# Fitting an antibody to the helices of a peptidyl-tRNA hydrolase

A lysine projects from one helix of an archaeal peptidyl-tRNA hydrolase, offering a binder a hydrocarbon stem and a charged tip. Nearby lie a glutamate and a hydrophobic patch, with a charged rim beyond.

The target sequence: MAYFDLRAADEYKLVVLVREDLKMTRGKIAAQTGHAVVNCLLSVMKKDSKSFERWTLNNQPIIVLRVNSEKELFEFKAILDAQSINNSVVCDAGRTEVEPGTITCMGIGPAAASVIDKITGELKML

The starting antibody Fv: VH: QVQLVQSGAEVKKPGASVKVSCKAFGYTDLRNFIHWVRQAPGQGLEWVGWIMINVGAMNYAQKFQGRVTMTRDTSISTAYMELSRLRSDDTAVYYCARHPLGKYGLDIWGQGTMVTVSS VL: DIQMTQSPSSVSASVGDRVTIACRASESISNYLNWYQQRPGKAPQLLIYAASNLESGVPSRFSGSGSGTDFTLTINSLQPEDFATYYCQQIKNYPYTFGGGTKLEIK

Predicted starting complex, target first:
């Protein structure tokens, strides 16, 4: 088990990747991001309470980045799964401008920023 | 001048292992997958798996799970594929190919490494 | 696994001809399909990505079309350098399977 020294350790963050190609309204993006955050936290509080605790100590940073396709989002998920980094995909319930079952965004973490940034650090903010 | 250069041909007996190298030239971005694809003589292309160079994440076709190991050494810009418990139907040319993160295709291919497995 | 079926397995044609090569997926792969060209004794080269987009440096006589399960590669006005084997590859789900190839030979 590897620890970060809190005095010199990486900050912890939660990242949400949002599909810009879907052209969702601001309200829809906010709701979908909320779902992603909640799903990630419910999972990490059970499976990795240390990451949750460190994220809270860092004032719960949430970064929202954009991706341009379902394929790009899936490739990020494949990398995250291969590295055992907590993530949750959000599908739309079908009450808005997107088709039901459409993958809209994905939450990542919370986890060390240095780990997440190697994967997503070149993506643009939403 | 972007290119992938692979190690030379190998002749192996059944049951042995082979490790093929793939050295990258002409680019510095580590956010790419290196895929391995093989081609038996006179046959088509078969996907073996990938390794994500910057973080070392791996994904193998189920057919090779347990026999293939993909690694990389970023200090020398080199990816490796090791295939163990070789059998005669592993005889093929093994290619490495680059897939930049977020792109769709294998845009740069190595020249291939012939691996012959014969008793 | 998603099976990719190419037809024909081979085709003979002359310089200047128009050739169409088909690729069918065993289930919908949306537009997650690439085409590669492999000249004899050489590594494959990417021609078309995401069903219809030409890779940089690929001549405009190549085009790709299709979505879902049925895809085509079309070569207009064949040139001598086009005689090669062509492979489709789906990139929707692992493993990223290839079609069996179509060998294009000079008549």
């Amino acid at each position: 088990m590897a620890y970060f020294d809190l005095r010199a350790a990486d900050e912890y963050k939660l990242v949400v990747l949002v599909r810009e190609d879907l052209k969702m309204t601001r309200g829809k993006i906010a709701a979908q991001t909320g779902h992603a955050v909640v799903n990630c936290l419910l999972s990490v509080m059970k499976k990795d309470s240390k990451s949750f605790e460190r994220w809270t100590l860092n004032n719960q940073p949430i970064i929202v980045l954009r991706v341009n396709s379902e394929k790009e989002l899936f490739e990020f998920k494949a990398i995250l799964d291969a590295q055992s980094i907590n993530n949750s995909v959000v599908c739309d319930a079908g009450r808005t401008e997107v088709e039901p079952g459409t993958i809209t965004c994905m939450g990542i973490g919370p986890a060390a920023a240095s780990v997440i940034d190697k994967i997503t650090g070149e993506l643009k903010m939403l | 001048q972007v290119q992938l250069v692979q190690s030379g041909a190998e002749v192996k007996k059944p049951g042995a292992s082979v490790k093929v190298s793939c050295k990258a030239f002409g680019y510095t971005d580590l956010r790419n997958f290196i895929h391995w694809v093989r081609q038996a003589p006179g046959q088509g292309l078969e996907w073996v798996g990938w390794i994500m160079i910057n973080v070392g994440a791996m994904n193998y076709a189920q057919k090779f799970q347990g026999r293939v190991t993909m690694t990389r050494d970023t200090s020398i810009s080199t990816a490796y594929m090791e295939l163990s418990r070789l059998r005669s139907d592993d005889t093929a040319v093994y290619y490495c190919a680059r897939h930049p993160l977020g792109k769709y295709g294998l845009d740069i291919w190595g020249q291939g490494t012939m691996v012959t497995v014969s008793s | 696994d998603i099976q990719m079926t190419q037809s024909p397995s081979s085709v003979s044609a002359s310089v200047g001809d128009r050739v169409t090569i088909a690729c069918r997926a065993s289930e919908s792969i949306s537009n997650y399909l690439n085409w590669y060209q492999q000249r004899p004794g050489k590594a494959p080269q990417l021609l078309i990505y995401a069903a219809s987009n030409l890779e940089s440096g690929v001549p405009s006589r190549f085009s790709g079309s299709g979505s879902g399960t049925d895809f085509t590669l079309t070569i207009n006005s064949l040139q001598p350098e086009d005689f090669a084997t062509y492979y489709c590859q789906q990139i929707k789900n692992y493993p990223y399977t290839f079609g069996g190839g179509t060998k294009l030979e000079i008549k």

Every structure and binding effect here is computed rather than measured. H: and L: mark the antibody's heavy and light chains, each numbered sequentially, and target residues have no prefix. Each step modifies the reference, the best design so far.

## The rim and the surroundings of Lys71

What does H:Asn54Ile do to a CDR-H2 residue that hydrogen-bonds to the backbone of Lys118? The variant is expected to be a much weaker binder, and it has no reliable pose. A hydrophobic side chain probably suits this charged rim poorly.

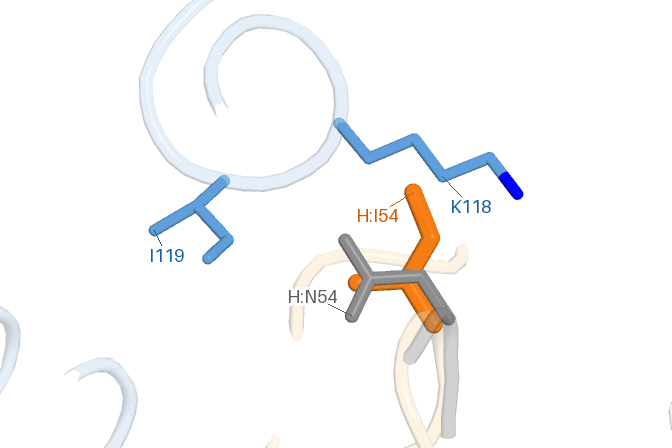
H:Asn54Ile beside Lys118 and Ile119, with the old side chain gray, the new one orange and the target's residues blue. Each close-up shows one of several predicted models, with close polar atoms joined by dashes; the text follows the consensus of the predictions, so the two can differ.

How does H:Phe33Ile/H:Gly56Arg/L:Tyr32Lys fare? The phenylalanine rests on Glu75 and Ile79, the glycine grazes Gln83, and the tyrosine lies against Lys71 and hydrogen-bonds to its backbone. A much weaker binder is expected, with no dependable placement. Lost aromatic packing or repulsion from Lys71 could contribute, but the substitutions cannot be separated.

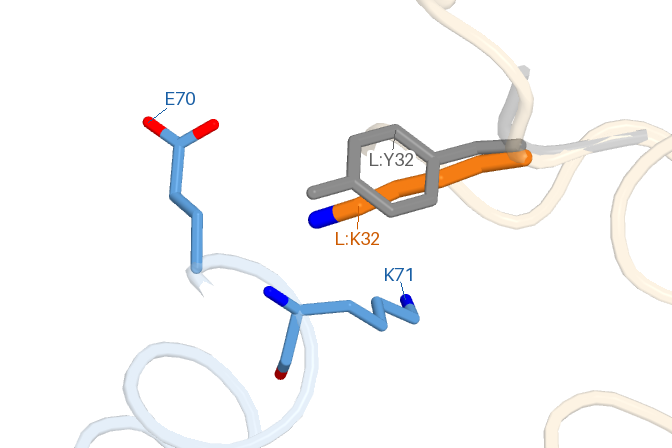
L:Tyr32Lys near Glu70 and Lys71, overlaid on the reference pose.

In CDR-L3, L:Tyr96 hydrogen-bonds to Lys71, so what follows from L:Tyr96Asp? This design is expected to be a far weaker binder, and its position is uncertain. Aspartate complements the lysine's charge but may be too short to reach it from here.

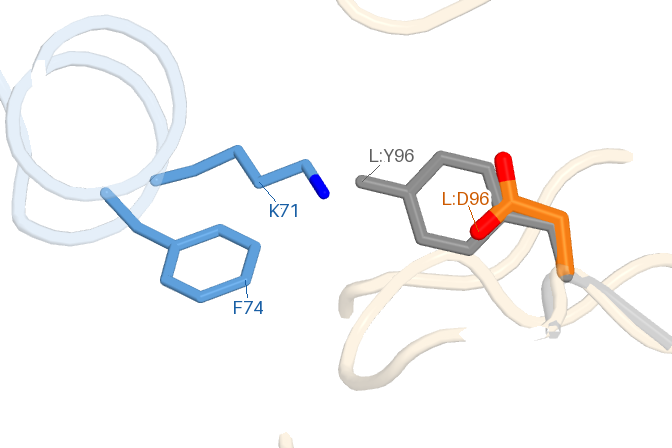
L:Tyr96Asp with Lys71 and Phe74, overlaid on the reference pose.

What about L:Ile91Thr, where the isoleucine touches Lys71 and hydrogen-bonds to it through its own backbone? Binding is expected to be about the same, and the reference stays. The antibody adopts a different pose, with the threonine's backbone bonded to Arg54, so the tie says little about the original contact.

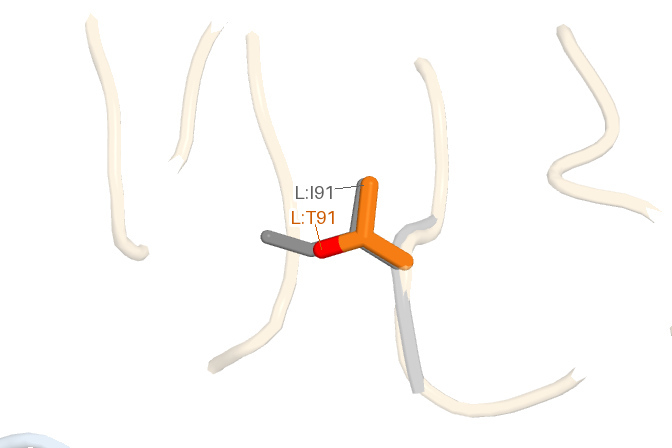
L:Ile91Thr, with the reference antibody overlaid on the variant's pose.

Next door, L:Lys92 has no steady contact with the target: does L:Lys92Pro matter? The result is expected to be a much weaker binder, lacking a trustworthy pose. Contacts do not explain this, though proline may distort the loop that carries L:Ile91 and L:Tyr96.

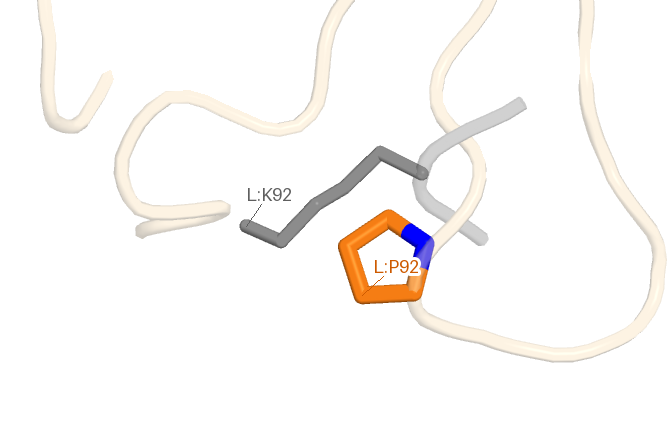
A close view of L:Lys92Pro.

## The heavy chain from Ile79 to Glu122

What happens when H:Phe33Lys replaces the CDR-H1 ring lying across Glu75 and Ile79? The expectation is a much weaker binder, and no clear pose emerges. Lysine could in principle pair with Glu75, but a broad hydrophobic face seems more useful here.

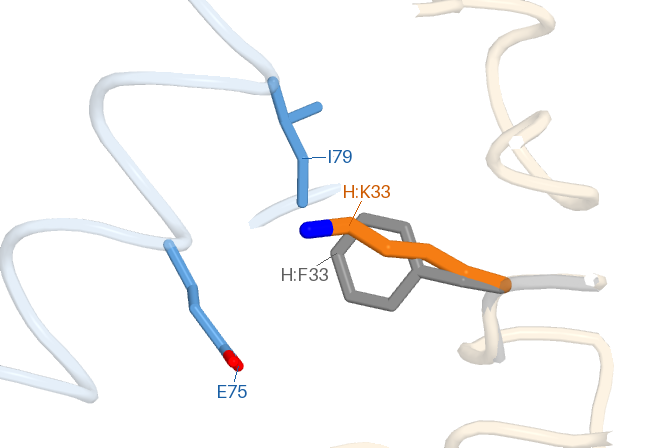
H:Phe33Lys with Glu75 and Ile79, overlaid on the reference pose.

In the same loop H:Arg31 leans on Glu122, so how does H:Arg31Asn compare? It is expected to be a far weaker binder and cannot be placed with confidence. A short, neutral amide probably lacks the reach and charge that suit this glutamate.

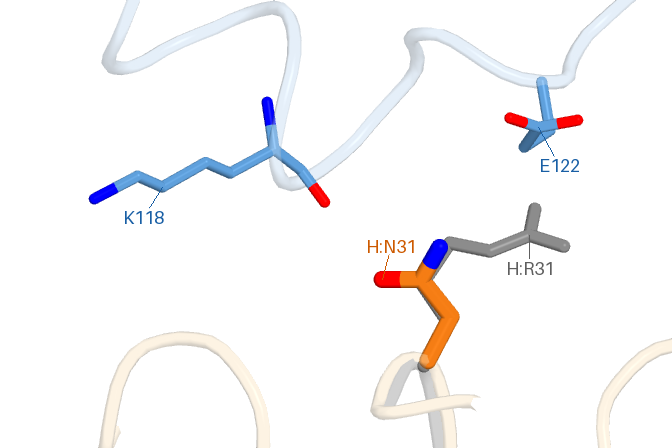
H:Arg31Asn near Lys118 and Glu122, overlaid on the reference pose.

What comes of H:Asn54Lys, at the asparagine bonded to the backbone of Lys118? This variant is expected to be a much stronger binder and becomes the reference. H:Lys54 forms a salt bridge with Glu122, and H:Arg31 now does too. Complementing that acidic residue is the likely benefit.

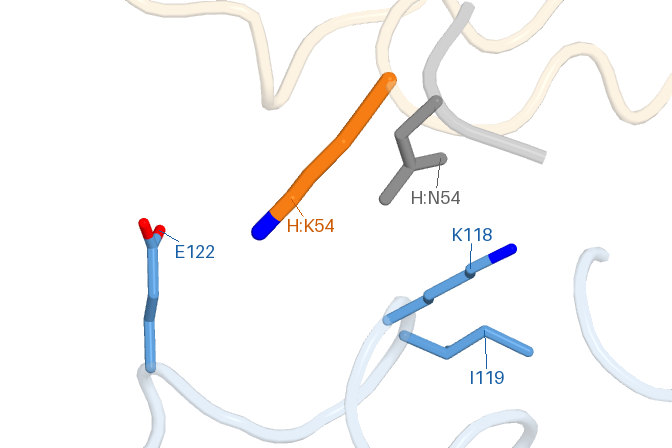
H:Asn54Lys with Lys118, Ile119 and Glu122.

## Both ends of the site

How does H:Lys54Glu/L:Tyr32Gln/L:Ile91Glu play out? In the reference, H:Lys54 pairs with Glu122, L:Tyr32 hydrogen-bonds to Glu70 and rests on Lys71, and the backbone of L:Ile91 bonds to Lys71. The combination is expected to be a stronger binder, and all three substitutions are carried forward.

L:Glu91 lies against Lys71 and forms a salt bridge with it, while L:Gln32 only brushes that lysine. H:Trp50 gains contact with Ile79. At the rim, H:Glu54 has no steady partner and the salt bridges to Glu122 disappear, while H:Val55 loses its packing against Lys118 and H:Ala57 against Ile79. The new charge pair plausibly outweighs these losses, although this step does not isolate it.

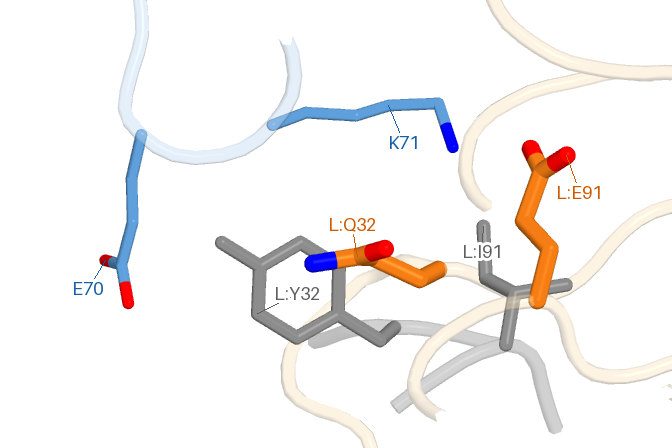
L:Tyr32Gln and L:Ile91Glu beside Glu70 and Lys71.

## Along the central helix

What is the effect of H:Gly56Pro/H:Gly102Pro/H:Tyr104His? H:Gly56 skims Gln83, while in CDR-H3 the backbone of H:Gly102 hydrogen-bonds to Glu75 and H:Tyr104 sits against Lys71. A far weaker binder is expected, without a credible pose. Proline has no backbone amide hydrogen to offer Glu75, which is one possible cause among the three changes.

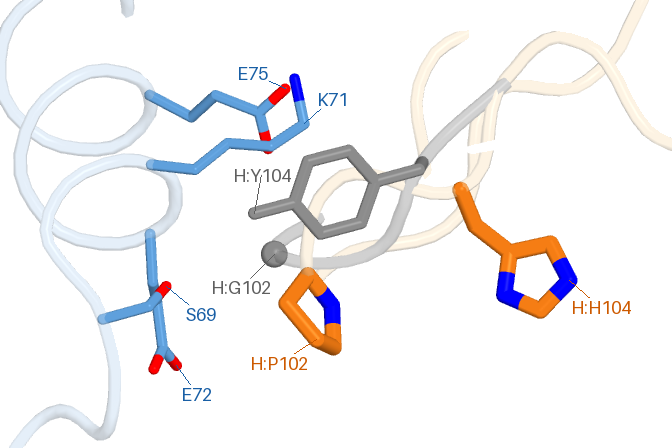
H:Gly102Pro and H:Tyr104His with Ser69, Lys71, Glu72 and Glu75, overlaid on the reference pose.

How does CDR-H2 respond to H:Trp50Ile/H:Met52Phe/H:Met58Tyr? H:Trp50 covers Ala78 and Ile79, H:Met52 also meets Ile79, and H:Met58 just reaches Ala82. The design is expected to be a much weaker binder, and its placement is unresolved. Losing the broad tryptophan ring may uncover the hydrophobic patch, but the other substitutions could share the blame.

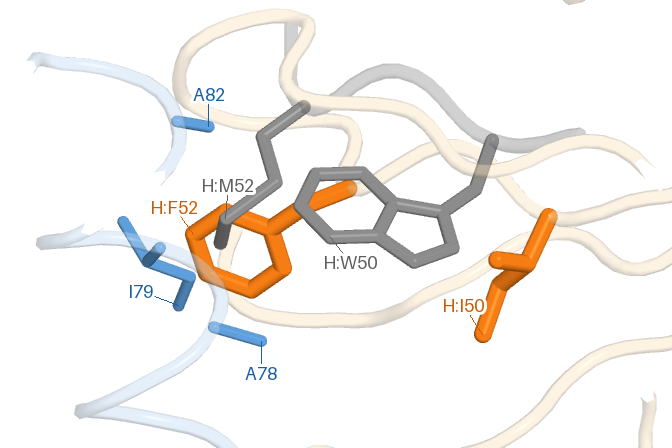
H:Trp50Ile and H:Met52Phe near Ala78, Ile79 and Ala82.

H:His99 presses against Glu75 and hydrogen-bonds to it, so what does H:His99Gln bring? The expected result is a much weaker binder. Glutamine only grazes Lys71 and Glu75, the pose shifts, and H:Val55 loses its packing against Gln83. The histidine ring probably holds its donor in a position that a flexible amide does not reproduce.

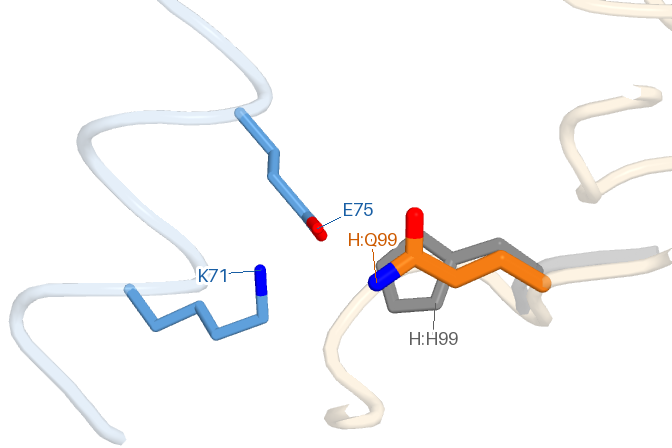
H:His99Gln with Lys71 and Glu75.

What does H:Met52Tyr make of the methionine's contact with Ile79? This design is expected to be a stronger binder and takes over as the reference. Tyrosine still rests on Ile79. Elsewhere, H:Val55 regains Lys118, and both L:Tyr96 and the backbone of L:Glu91 gain hydrogen bonds to Lys71. The rigid ring may seat the whole interface better.

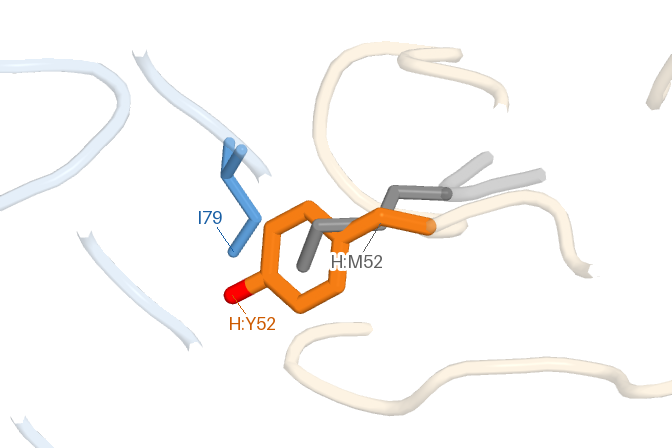
H:Met52Tyr beside Ile79.

Does H:Pro100Arg change anything, given the proline's light touch on Glu75? An equally strong binder is expected, more or less, and proline stays. Arginine likewise hardly meets Glu75. The backbone of H:Lys103 gains a hydrogen bond to Lys71, but L:Tyr96 and the L:Glu91 backbone lose theirs, and L:Tyr94 comes off Phe74. These changes may roughly cancel.

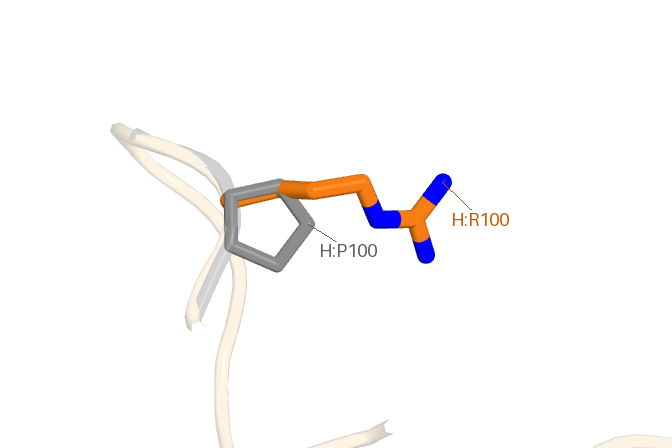
A close view of H:Pro100Arg.

## The partners of Glu75 and Lys71

Where does H:Phe33Leu/H:His99Tyr/H:Tyr104Ala lead? The phenylalanine spans Glu75 and Ile79, the histidine bonds to Glu75, and the tyrosine flanks Lys71. The variant is expected to be a far weaker binder, with no reliable pose. Altering these rings together probably spoils the fit to the helix, though their separate effects are unknown.

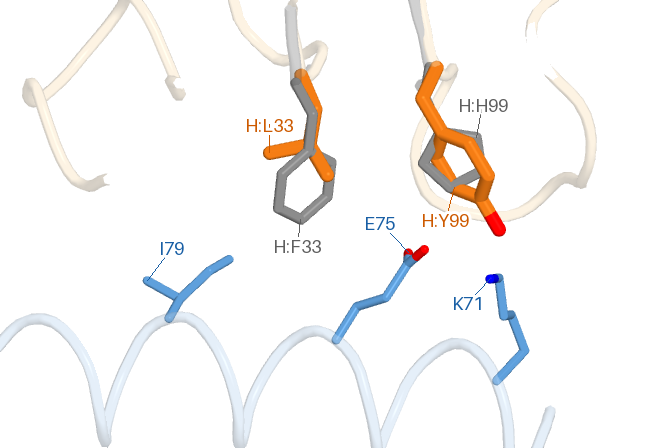
H:His99Tyr and H:Phe33Leu with Lys71, Glu75 and Ile79, overlaid on the reference pose.

What about L:Glu91Tyr, where glutamate holds Lys71 through packing, a backbone hydrogen bond and a salt bridge? A much weaker binder is expected. Tyrosine keeps only the packing, the pose shifts, L:Tyr94 leaves Phe74, and L:Tyr96 loses its bond to Lys71. Both the missing charge and the added bulk may be responsible.

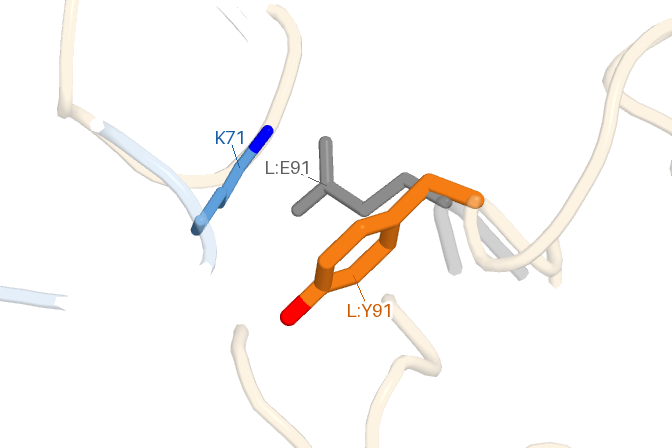
L:Glu91Tyr beside Lys71.

How does H:Glu54Lys/H:His99Asn/L:Glu91Val compare? H:Glu54 brushes Lys118 and Ile119, H:His99 bonds to Glu75, and L:Glu91 pairs with Lys71. Together the substitutions are expected to give a much weaker binder.

H:Lys54 forms its salt bridge with Glu122, lies against Lys118 and bonds to that residue's backbone. However, H:Asn99 scarcely reaches Glu75, L:Val91 keeps the packing and backbone bond to Lys71 without the salt bridge, and L:Tyr94 loses Phe74. Gains at the rim apparently cannot repay losses on the central helix.

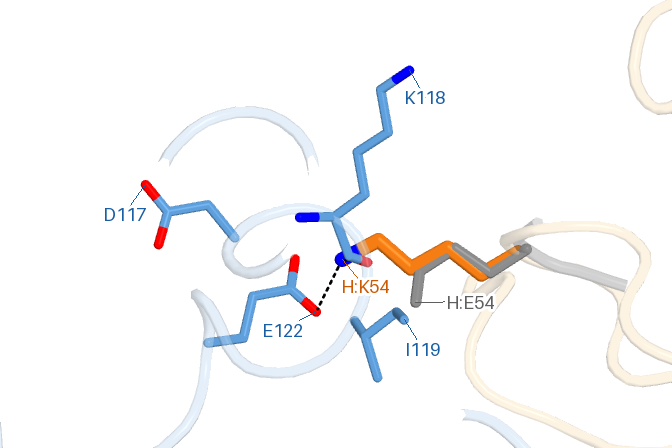
H:Glu54Lys with Asp117, Lys118, Ile119 and Glu122.

## What this target wants

The best design overall carries H:Met52Tyr/H:Asn54Glu/L:Tyr32Gln/L:Ile91Glu. It is expected to be a much stronger binder than the start, and its interface is predicted with confidence.

Its sequence: VH: QVQLVQSGAEVKKPGASVKVSCKAFGYTDLRNFIHWVRQAPGQGLEWVGWIYIEVGAMNYAQKFQGRVTMTRDTSISTAYMELSRLRSDDTAVYYCARHPLGKYGLDIWGQGTMVTVSS VL: DIQMTQSPSSVSASVGDRVTIACRASESISNQLNWYQQRPGKAPQLLIYAASNLESGVPSRFSGSGSGTDFTLTINSLQPEDFATYYCQQEKNYPYTFGGGTKLEIK

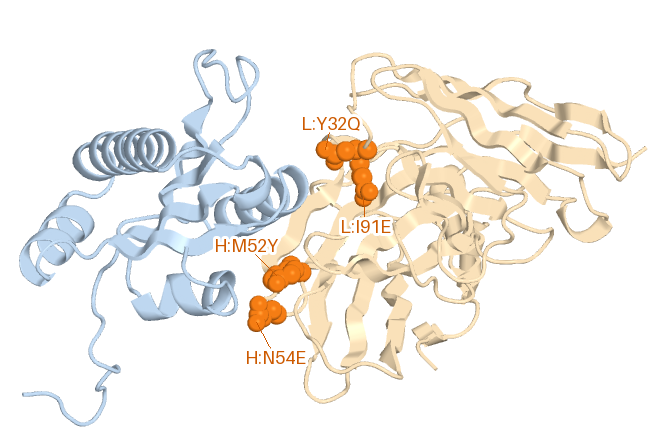
The whole final complex, with the target pale blue, the antibody pale orange and side chains that differ from the start as orange spheres.

The predictions favor a binder anchored on Lys71 and Glu75. Lys71 is best served by an acidic side chain at L:91, with H:Tyr104 alongside and L:Tyr96 supplying a hydrogen bond. Glu75 is matched by histidine at H:99 and the backbone of H:Gly102.

Over the hydrophobic patch, they favor aromatic rings: H:Phe33, H:Trp50 and H:Tyr52 around Ile79. L:Tyr94 on Phe74 and Ala78, and H:Leu101 on Phe76, extend the modelled cover, though neither is varied here. At the rim, arginine at H:31 is preferred beside Glu122. Lysine at H:54 helps as a single substitution, but the best design manages with glutamate.

The predictions disfavor isoleucine at H:54, lysine at H:33, a bulky neutral ring at L:91, a short acid at L:96 and proline at L:92. They also argue against trading the bonds to Lys71 and Glu75 for extra contacts at the rim.